The target is a YozE SAM-like domain-containing protein from Fusobacterium.

Target sequence: MKSFIEWLKTSQYLNSDSIKGDIARDILRDKTFPDTSEEERLVSYMNSKLKYGALAPLSEFKAIYKSYLAYINKDN

Starting nanobody, numbered sequentially rather than by an antibody scheme: QLQLVESGGGLVQAGGSMRLSCAASGSISNKLMGWHRQAPGKQRELVAAILGGGTNYDDSVKGRFTISRDNTKNTVYLQMNSLKVEDTAVYYCARLGFLPGGMDYWGQGTQVTVSS

Backbone model:
Amino acid sequence: MKSFIEWLKTSQYLNSDSIKGDIARDILRDKTFPDTSEEERLVSYMNSKLKYGALAPLSEFKAIYKSYLAYINKDN
Amino acid sequence: QLQLVESGGGLVQAGGSMRLSCAASGSISNKLMGWHRQAPGKQRELVAAILGGGTNYDDSVKGRFTISRDNTKNTVYLQMNSLKVEDTAVYYCARLGFLPGGMDYWGQGTQVTVSS
């Protein structure tokens, strides 16, 4: 079972020209991104680090994480 | 690689208006775009940002500046009204990363000078 980061490196988002794709690539460039797959930790980190308040795309990140959940649940 | 070219800067009297344009070499429809400015001896600061239909403004420019874009022309605009001397700066167009470590792309900047 891949961690969130390991999955993200091979996910549909890595090469997508979309908001989710840009977020995914930014996550992979982020040297301080938490080394965990726990949703609460990742959401807390994104909520604190996403730029530009009213434009904060936290919902776009949550959608990416939902795809990760679908991945790990399919392999069960 | 995305290229950004600003235009429209110049000299303007306080109270006046000016419109900046930023031509992008590619699609900006799903990109976080913004304007920053840097006055002499100061750090570069966010002025306004736009993503989709949403906008964000620095408090110092709310009600005076409007960011907009035309996705068919791959162009971002900054309409500046009621200009003040403290608005004097080099204005930079940017395609911005979502995270602090993300990849930002910057134009060369255009000078705006507001005279009293």

All structures and binding outcomes here are computed predictions, not measurements.

Problem: The binder's Ala49, in CDR2, only grazes target Leu55. What does A49D do?

Solution: It ranks worse than the starting design, which remains the current lead. Asp49 brushes target Tyr52, and binder Asn56 loses contact with Leu55. The carboxylate probably gives up water without finding a charged partner.

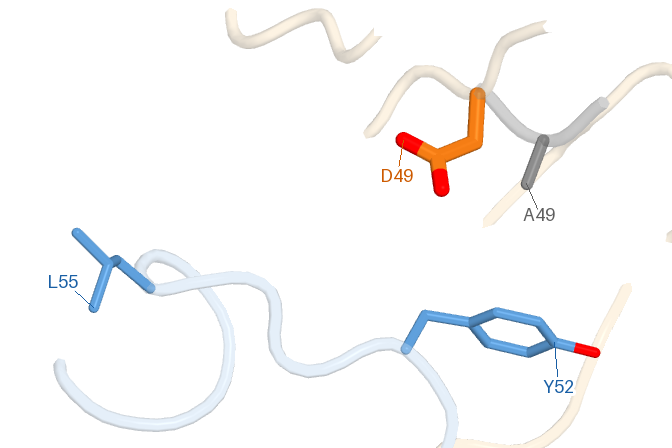
A49D beside target Tyr52 and Leu55, with the old side chain gray, the new one orange and target residues blue. The close-ups each come from a single predicted structure, whose polar contacts are dashed; the text goes by what most predictions agree on, which may be fewer bonds.

Problem: Binder Asn30 in CDR1 hydrogen-bonds to the backbone of target Asp17. In CDR3, Leu96 rests against target Tyr52 and Gly102 skims target Asp26. How does N30R/L96Y/G102R fare?

Solution: The variant is predicted to impair binding. Arg30 keeps the hydrogen bond and Tyr96 still meets Tyr52. Arg102 forms a salt bridge with Asp26 but approaches target Arg29, where repulsion may offset the gain. No single change can be blamed.

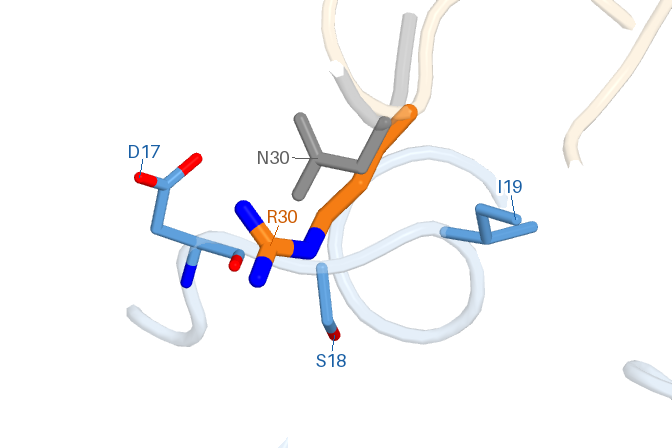
N30R with target Asp17, Ser18 and Ile19.

Problem: What if L96W alone replaces the binder leucine lying against target Tyr52?

Solution: This ranks worse. Trp96 touches the same tyrosine and gains no other partner, so its bulk seems to buy nothing, though the contacts do not explain the decline.

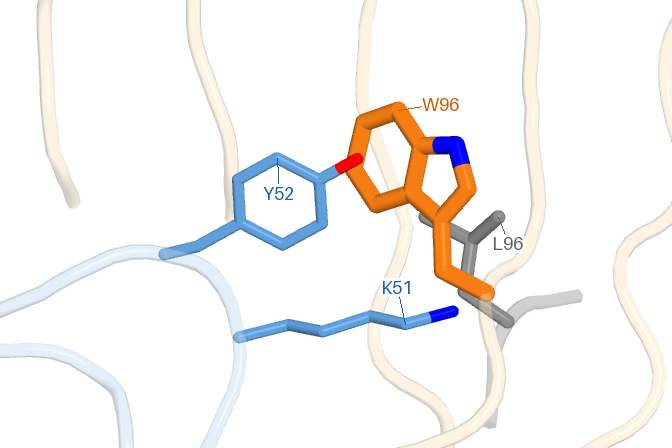
L96W near target Lys51 and Tyr52.

Problem: Binder Lys31 in CDR1 forms salt bridges with target Asp17 and Asp22. What follows from K31H?

Solution: The change is predicted to improve binding and is carried forward. His31 hydrogen-bonds to both aspartates, while binder Asn30 gains contact with target Ser18 and a backbone hydrogen bond with target Ile19. The shorter histidine may satisfy the acids while letting CDR1 settle closer.

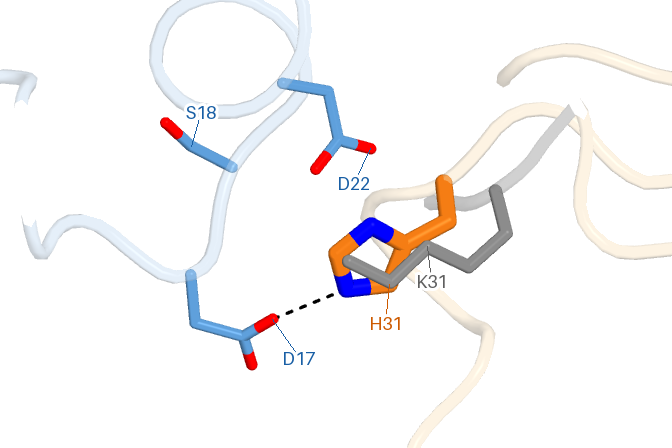
K31H with target Asp17, Ser18 and Asp22.

Problem: In the binder's CDR3, Pro100 lightly touches target Lys49 and Lys51, and Gly102 skims target Asp26 and Arg29. Binder Met103 lies against Arg29 and bonds to Asp26 through its backbone. Does P100I/G102A/M103P help or hurt?

Solution: It ranks far worse than the current lead. Ile100 and Ala102 add backbone hydrogen bonds to Lys49 and Lys51 respectively, but binder positions 99 and 103 lose theirs to Asp26. Exchanging prolines and glycine alters backbone freedom, so together these changes may distort the loop.

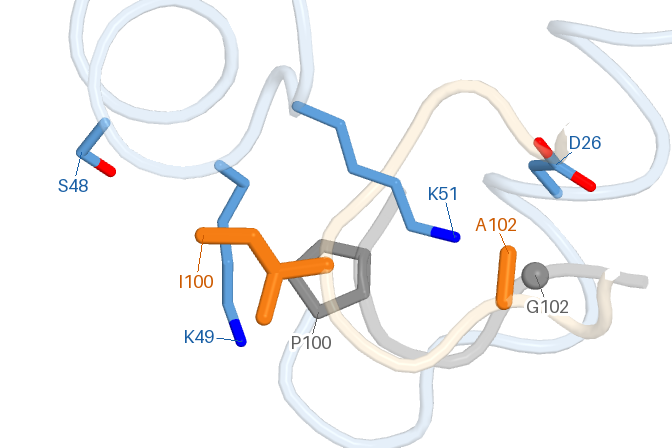
P100I/G102A among target Asp26, Lys49 and Lys51.

Problem: Binder Leu51 in CDR2 nestles against target Ile19 and Leu55. What happens with L51K?

Solution: By the model, this variant is much less likely to bind. The new lysine makes a salt bridge with target Glu60 but leaves Ile19, and binder Asn30 loses its bond to target Asp17. The ion pair apparently cannot replace a branched hydrophobic side chain on this nonpolar patch.

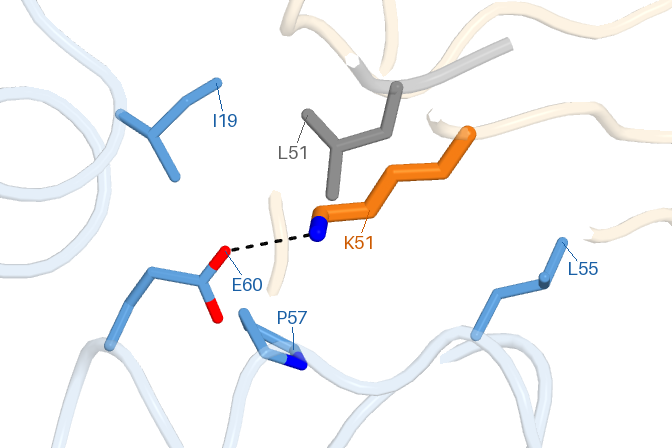
L51K with target Ile19, Leu55, Pro57 and Glu60.

Problem: Binder Leu99 in CDR3 sits among target Asp26, Ile27, Met46, Lys49 and Leu50, whereas binder Ala49 only grazes target Leu55, and Pro100 target Lys49 and Lys51. Where does A49Y/L99M/P100D rank?

Solution: It ranks far worse. Tyr49 gains packing against target Tyr52 and Leu55, and Asp100 a backbone bond with Lys49, but Met99 loses Leu50 and the backbone bond to Asp26. A looser CDR3 is one plausible cause, although the changes cannot be separated.

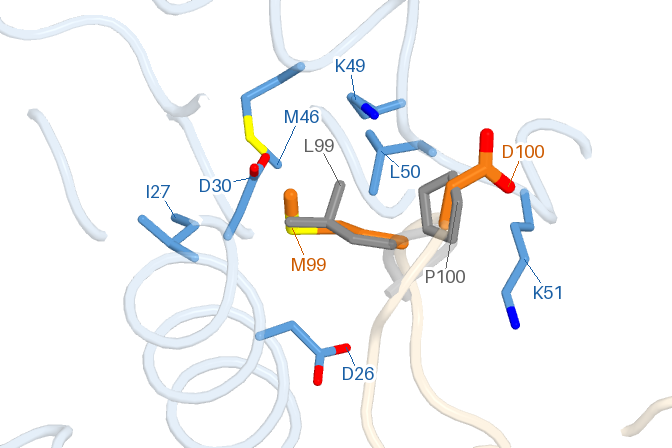
L99M/P100D with target Asp26, Ile27, Met46, Lys49 and Leu50.

Problem: Binder Asn30 now touches target Ser18 and bonds to the backbones of target Asp17 and Ile19. What is the effect of N30Y?

Solution: It is predicted to be deleterious. Tyr30 retains the Ser18 and Ile19 contacts but loses the bond to Asp17. The ring likely holds its hydroxyl too far out to replace the short amide.

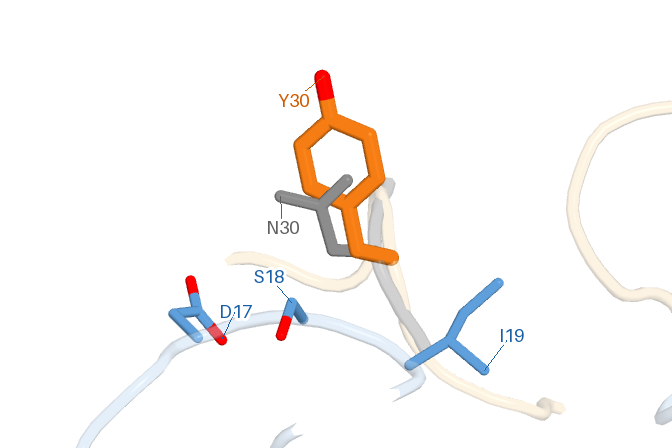
N30Y beside target Asp17, Ser18 and Ile19.

Problem: Binder Gly101 in CDR3 makes only glancing contact with target Arg29. How does G101S compare?

Solution: It ranks better and becomes the current lead. Ser101 hydrogen-bonds to the backbone of target Asp26 and fits against target Arg29 and Asp30, though binder Met103 loses its backbone bond to Asp26. A small hydroxyl seems well suited to this polar helix end.

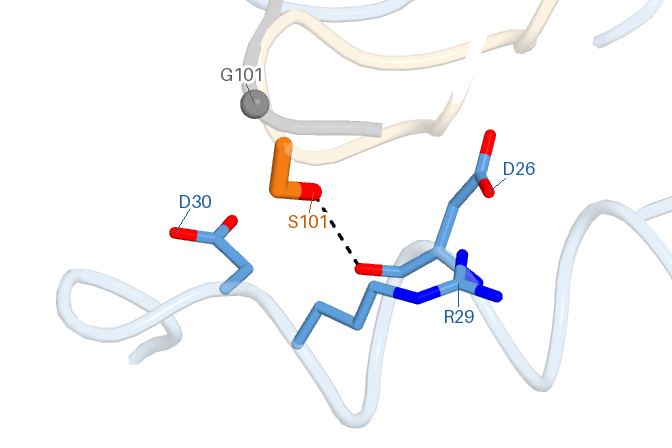
G101S with target Asp26, Arg29 and Asp30.

Problem: Binder Leu32 in CDR1 leans on target Tyr52. What does L32S bring?

Solution: The change is predicted to impair binding greatly. Ser32 leaves Tyr52 and merely brushes target Ile19. Binder Leu51 also loses Ile19, and binder Asn56 loses target Leu55, suggesting that Leu32 supports the neighbouring CDR2 contacts too.

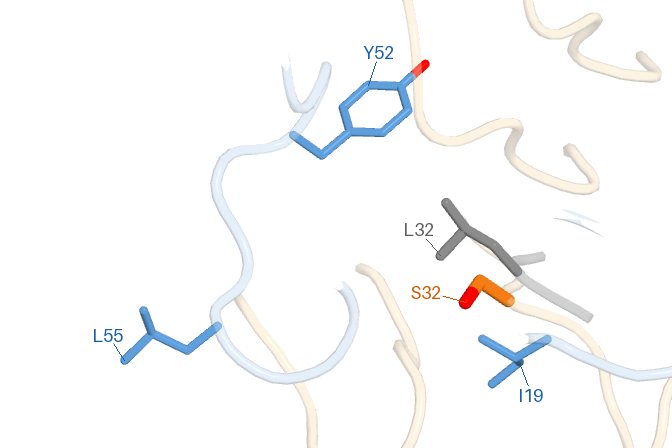
L32S near target Ile19, Tyr52 and Leu55.

Problem: Binder His31 bonds to target Asp17 and Asp22, Gly54 in CDR2 skims target Leu55, and Met103 in CDR3 contacts target Arg29. What comes of H31K/G54E/M103L?

Solution: This variant ranks worse. Glu54 and Leu103 make much the same contacts as their predecessors. Lys31 restores the salt bridges, but binder Asn30 loses target Ser18 and Ile19. That reverses the gains seen with K31H, making the lysine a likely contributor.

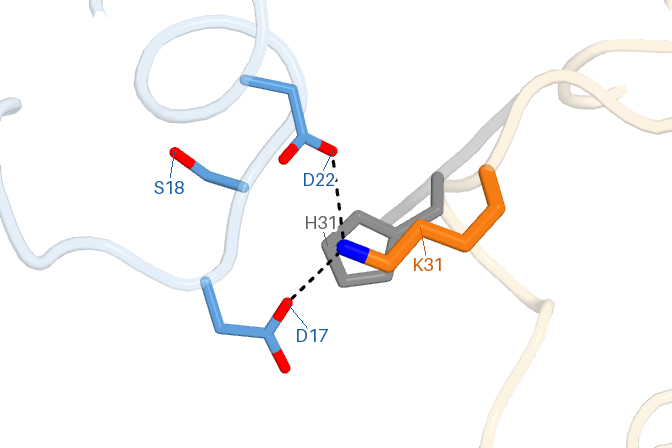
H31K with target Asp17, Ser18 and Asp22.

Problem: Binder Leu96 still rests against target Tyr52. How does a polar ring do there, in L96H?

Solution: It is predicted to be strongly deleterious. His96 adds a hydrogen bond to Tyr52, yet binder Arg95 loses its salt bridge with target Asp22, and CDR1 loses bonds to target Asp17 and Ile19. The local gain may shift the binder away from its other partners.

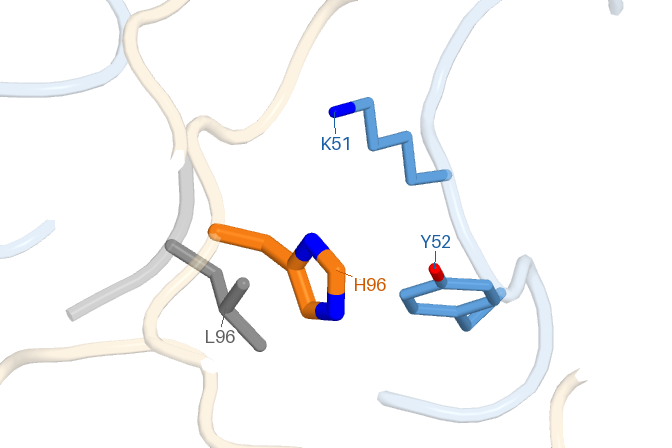
L96H beside target Lys51 and Tyr52.

Problem: Binder Phe98 contacts target Ile19, Asp22, Ile23 and Pro57, and its backbone bonds to target Asp26 and Lys51. Flanking it in CDR3, Gly97 touches the target only lightly and Leu99 lies in the hollow around target Ile27 and Met46. What does G97T/F98L/L99I do?

Solution: It ranks far worse. Leu98 and Ile99 keep some hydrophobic contacts, but the backbone hydrogen bonds at both positions disappear. Threonine and isoleucine branch close to the main chain and may bend it out of register, though no change is isolated here.

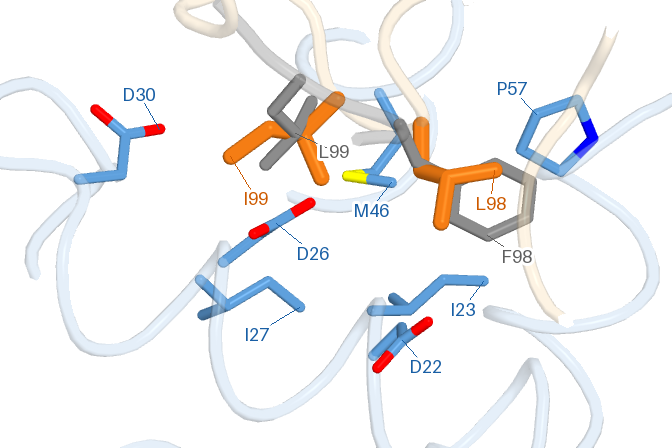
F98L/L99I among target Ile23, Asp26, Ile27, Met46 and Pro57.

Problem: The binder's Asn30 holds target Asp17 through Ile19, its Leu32 meets target Tyr52, and its Asn56 in CDR2 touches target Ala54 and Leu55. How does N30Y/L32P/N56Y fare?

Solution: The model makes it much less likely to bind. Tyr30 touches Ile19 without the former hydrogen bonds, Pro32 has no stable target contact, and Tyr56 hardly reaches Leu55. A disturbed CDR1 would fit the earlier single changes at 30 and 32.

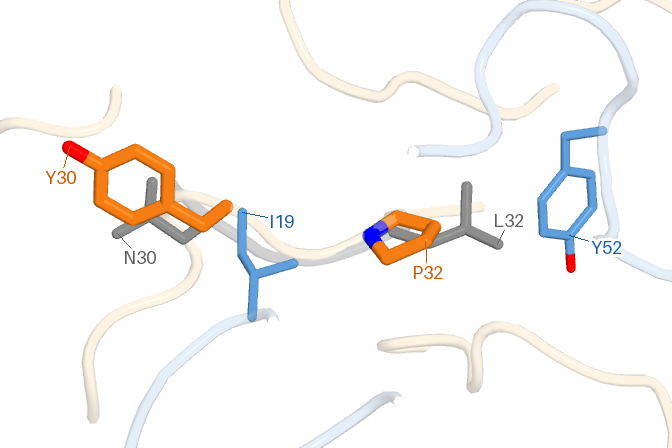
N30Y/L32P near target Ile19 and Tyr52, with the old binder superimposed on the new pose.

Problem: Binder Asn56 lies against target Ala54 and Leu55. In CDR3, Phe98 contacts target Ile19, Asp22, Ile23 and Pro57, and Met103 meets target Arg29. What follows from N56K/F98V/M103P?

Solution: The combination is predicted to be beneficial, and all three changes join the current lead. Lys56 stretches along target Tyr52, Gly53 and Ala54. Val98 keeps Ile23, Pro57 and the backbone bonds to target Asp26 and Lys51, while Pro103 stays on Arg29. Tyr52 loses binder Leu32 but gains framework His36.

Preserving the backbone bonds may matter more than a large ring at 98, but credit belongs to the set. M103P also appears in an earlier variant that ranks far worse, so it does not decide the outcome alone.

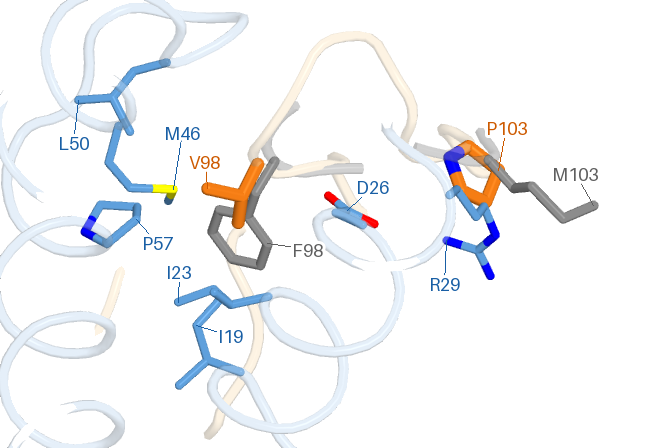
F98V/M103P with target Ile23, Asp26, Arg29 and Pro57.

Problem: Binder Leu99 now contacts target Asp26, Ile27, Met46 and Lys49. What happens with L99Y?

Solution: The variant ranks far worse. Tyr99 hydrogen-bonds to target Asp30 and reaches target Leu50 but loses Ile27, while binder Arg95 loses its bridge to target Asp22. The ring is probably too long to sit where leucine does.

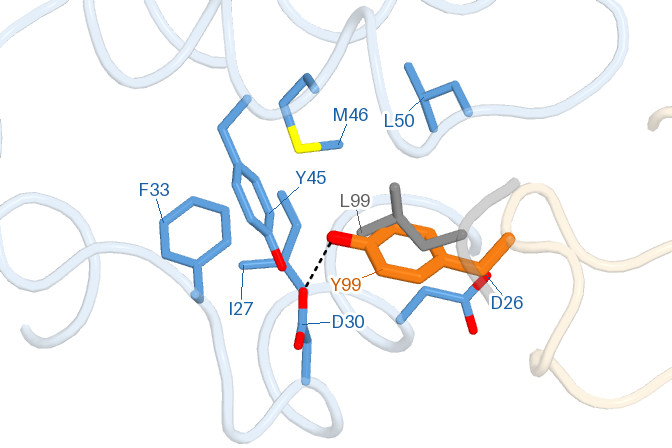
L99Y among target Asp26, Ile27, Asp30, Met46 and Leu50.

Problem: Binder Leu96 remains against target Tyr52. Does L96R help or hurt?

Solution: It is predicted to impair binding. Arg96 hydrogen-bonds to Tyr52 but brings positive charge near target Lys51, which may repel it. With tryptophan and histidine also ranking worse, this site seems to prefer a moderate aliphatic side chain.

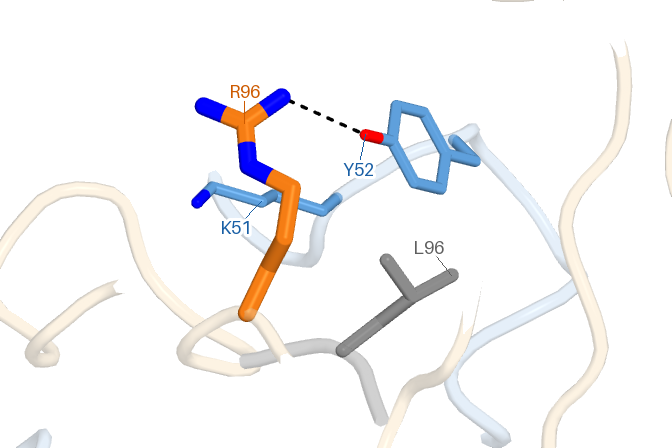
L96R near target Lys51 and Tyr52.

Problem: Binder Pro100 rests against target Lys49. Where does P100Y rank?

Solution: Far worse than the current lead. Tyr100 adds a backbone bond with Lys49 and reaches target Leu50 and Lys51, while binder Leu51 loses target Ala56. These contacts hardly explain so large a drop; proline may be valuable for holding the loop's shape.

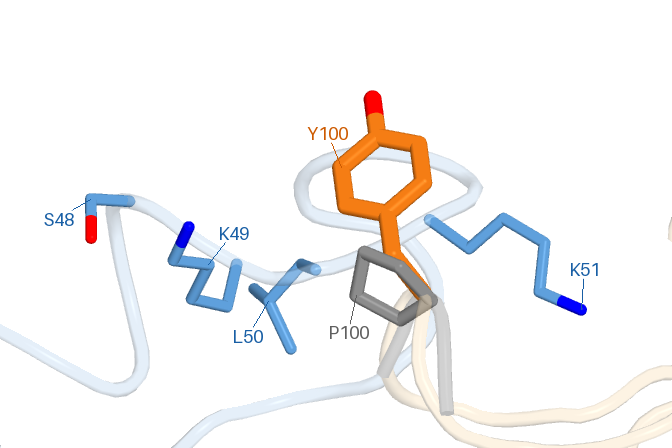
P100Y with target Ser48, Lys49, Leu50 and Lys51.

Problem: The binder's Asn30 meets target Ser18 and Ile19, its Leu32 now touches target Pro57, and its Gly97 skims target Asp26, Lys51 and Tyr52. What does N30D/L32F/G97Y do?

Solution: It is predicted to be strongly deleterious. Binder Asp30 keeps the asparagine's contacts, Phe32 meets Tyr52 and Tyr97 presses against Asp26. Binder Ser101, however, loses its bond to Asp26 and its contact with target Arg29. A ring in place of glycine may crowd CDR3, although the other changes could contribute.

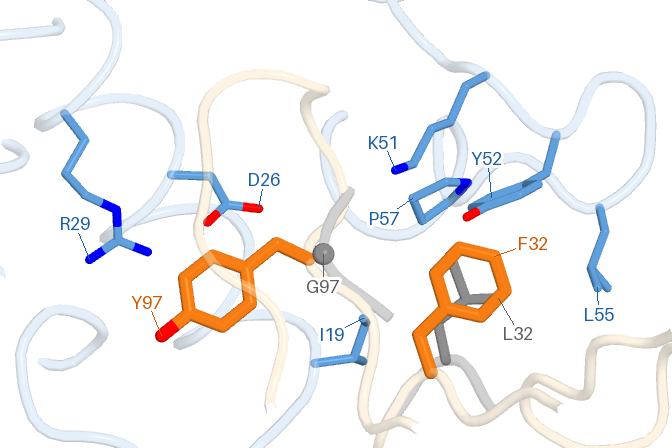
L32F/G97Y with target Asp26, Arg29, Tyr52 and Pro57.

The best design overall carries K31H/N56K/F98V/G101S/M103P and ranks far better than the start, with a confidently predicted interface.

Final sequence: QLQLVESGGGLVQAGGSMRLSCAASGSISNHLMGWHRQAPGKQRELVAAILGGGTKYDDSVKGRFTISRDNTKNTVYLQMNSLKVEDTAVYYCARLGVLPSGPDYWGQGTQVTVSS

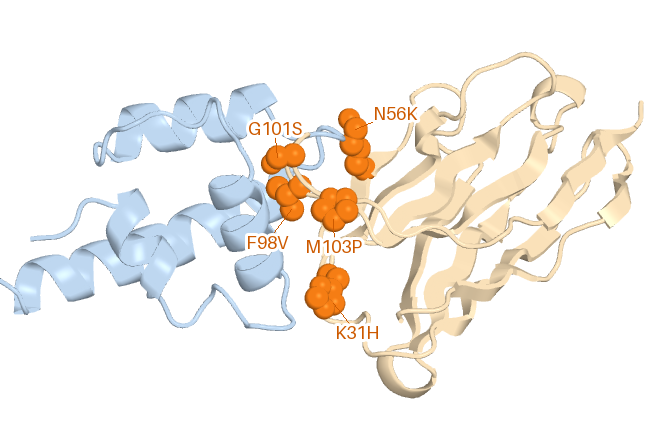
The whole final complex, with the target pale blue, the binder pale orange and side chains that differ from the start as orange spheres.

The predictions favor a binder whose CDR3 backbone bonds to target Asp26 and Lys51 while its side chains fill the nearby hydrophobic surface. That means leucine at 99 against target Ile27 and Met46, and a hydrophobic residue at 98, valine in the best design, against target Ile23 and Pro57. Binder Pro100, and perhaps Gly97, appear to maintain the loop's shape, and a small hydrogen-bond donor at 101 suits the helix end.

Around target Tyr52, the model favors aliphatic Leu96 on the binder, accompanied by its His36, Leu46, Lys56 and Asp104, the last also pairing with target Lys51. Leucines at binder positions 32 and 51 cover the patch around target Ile19 and Pro57. The acidic target Asp17 and Asp22 are met by binder His31 and Arg95, with a short polar Asn30 alongside.

The predictions disfavor charge at binder positions 49 and 51, a small polar residue at 32, and aromatic rings at 30, 96, 99 and 100. In these models, a new salt bridge or hydrogen bond seldom pays when it costs hydrophobic packing or unsettles the neighbouring loops.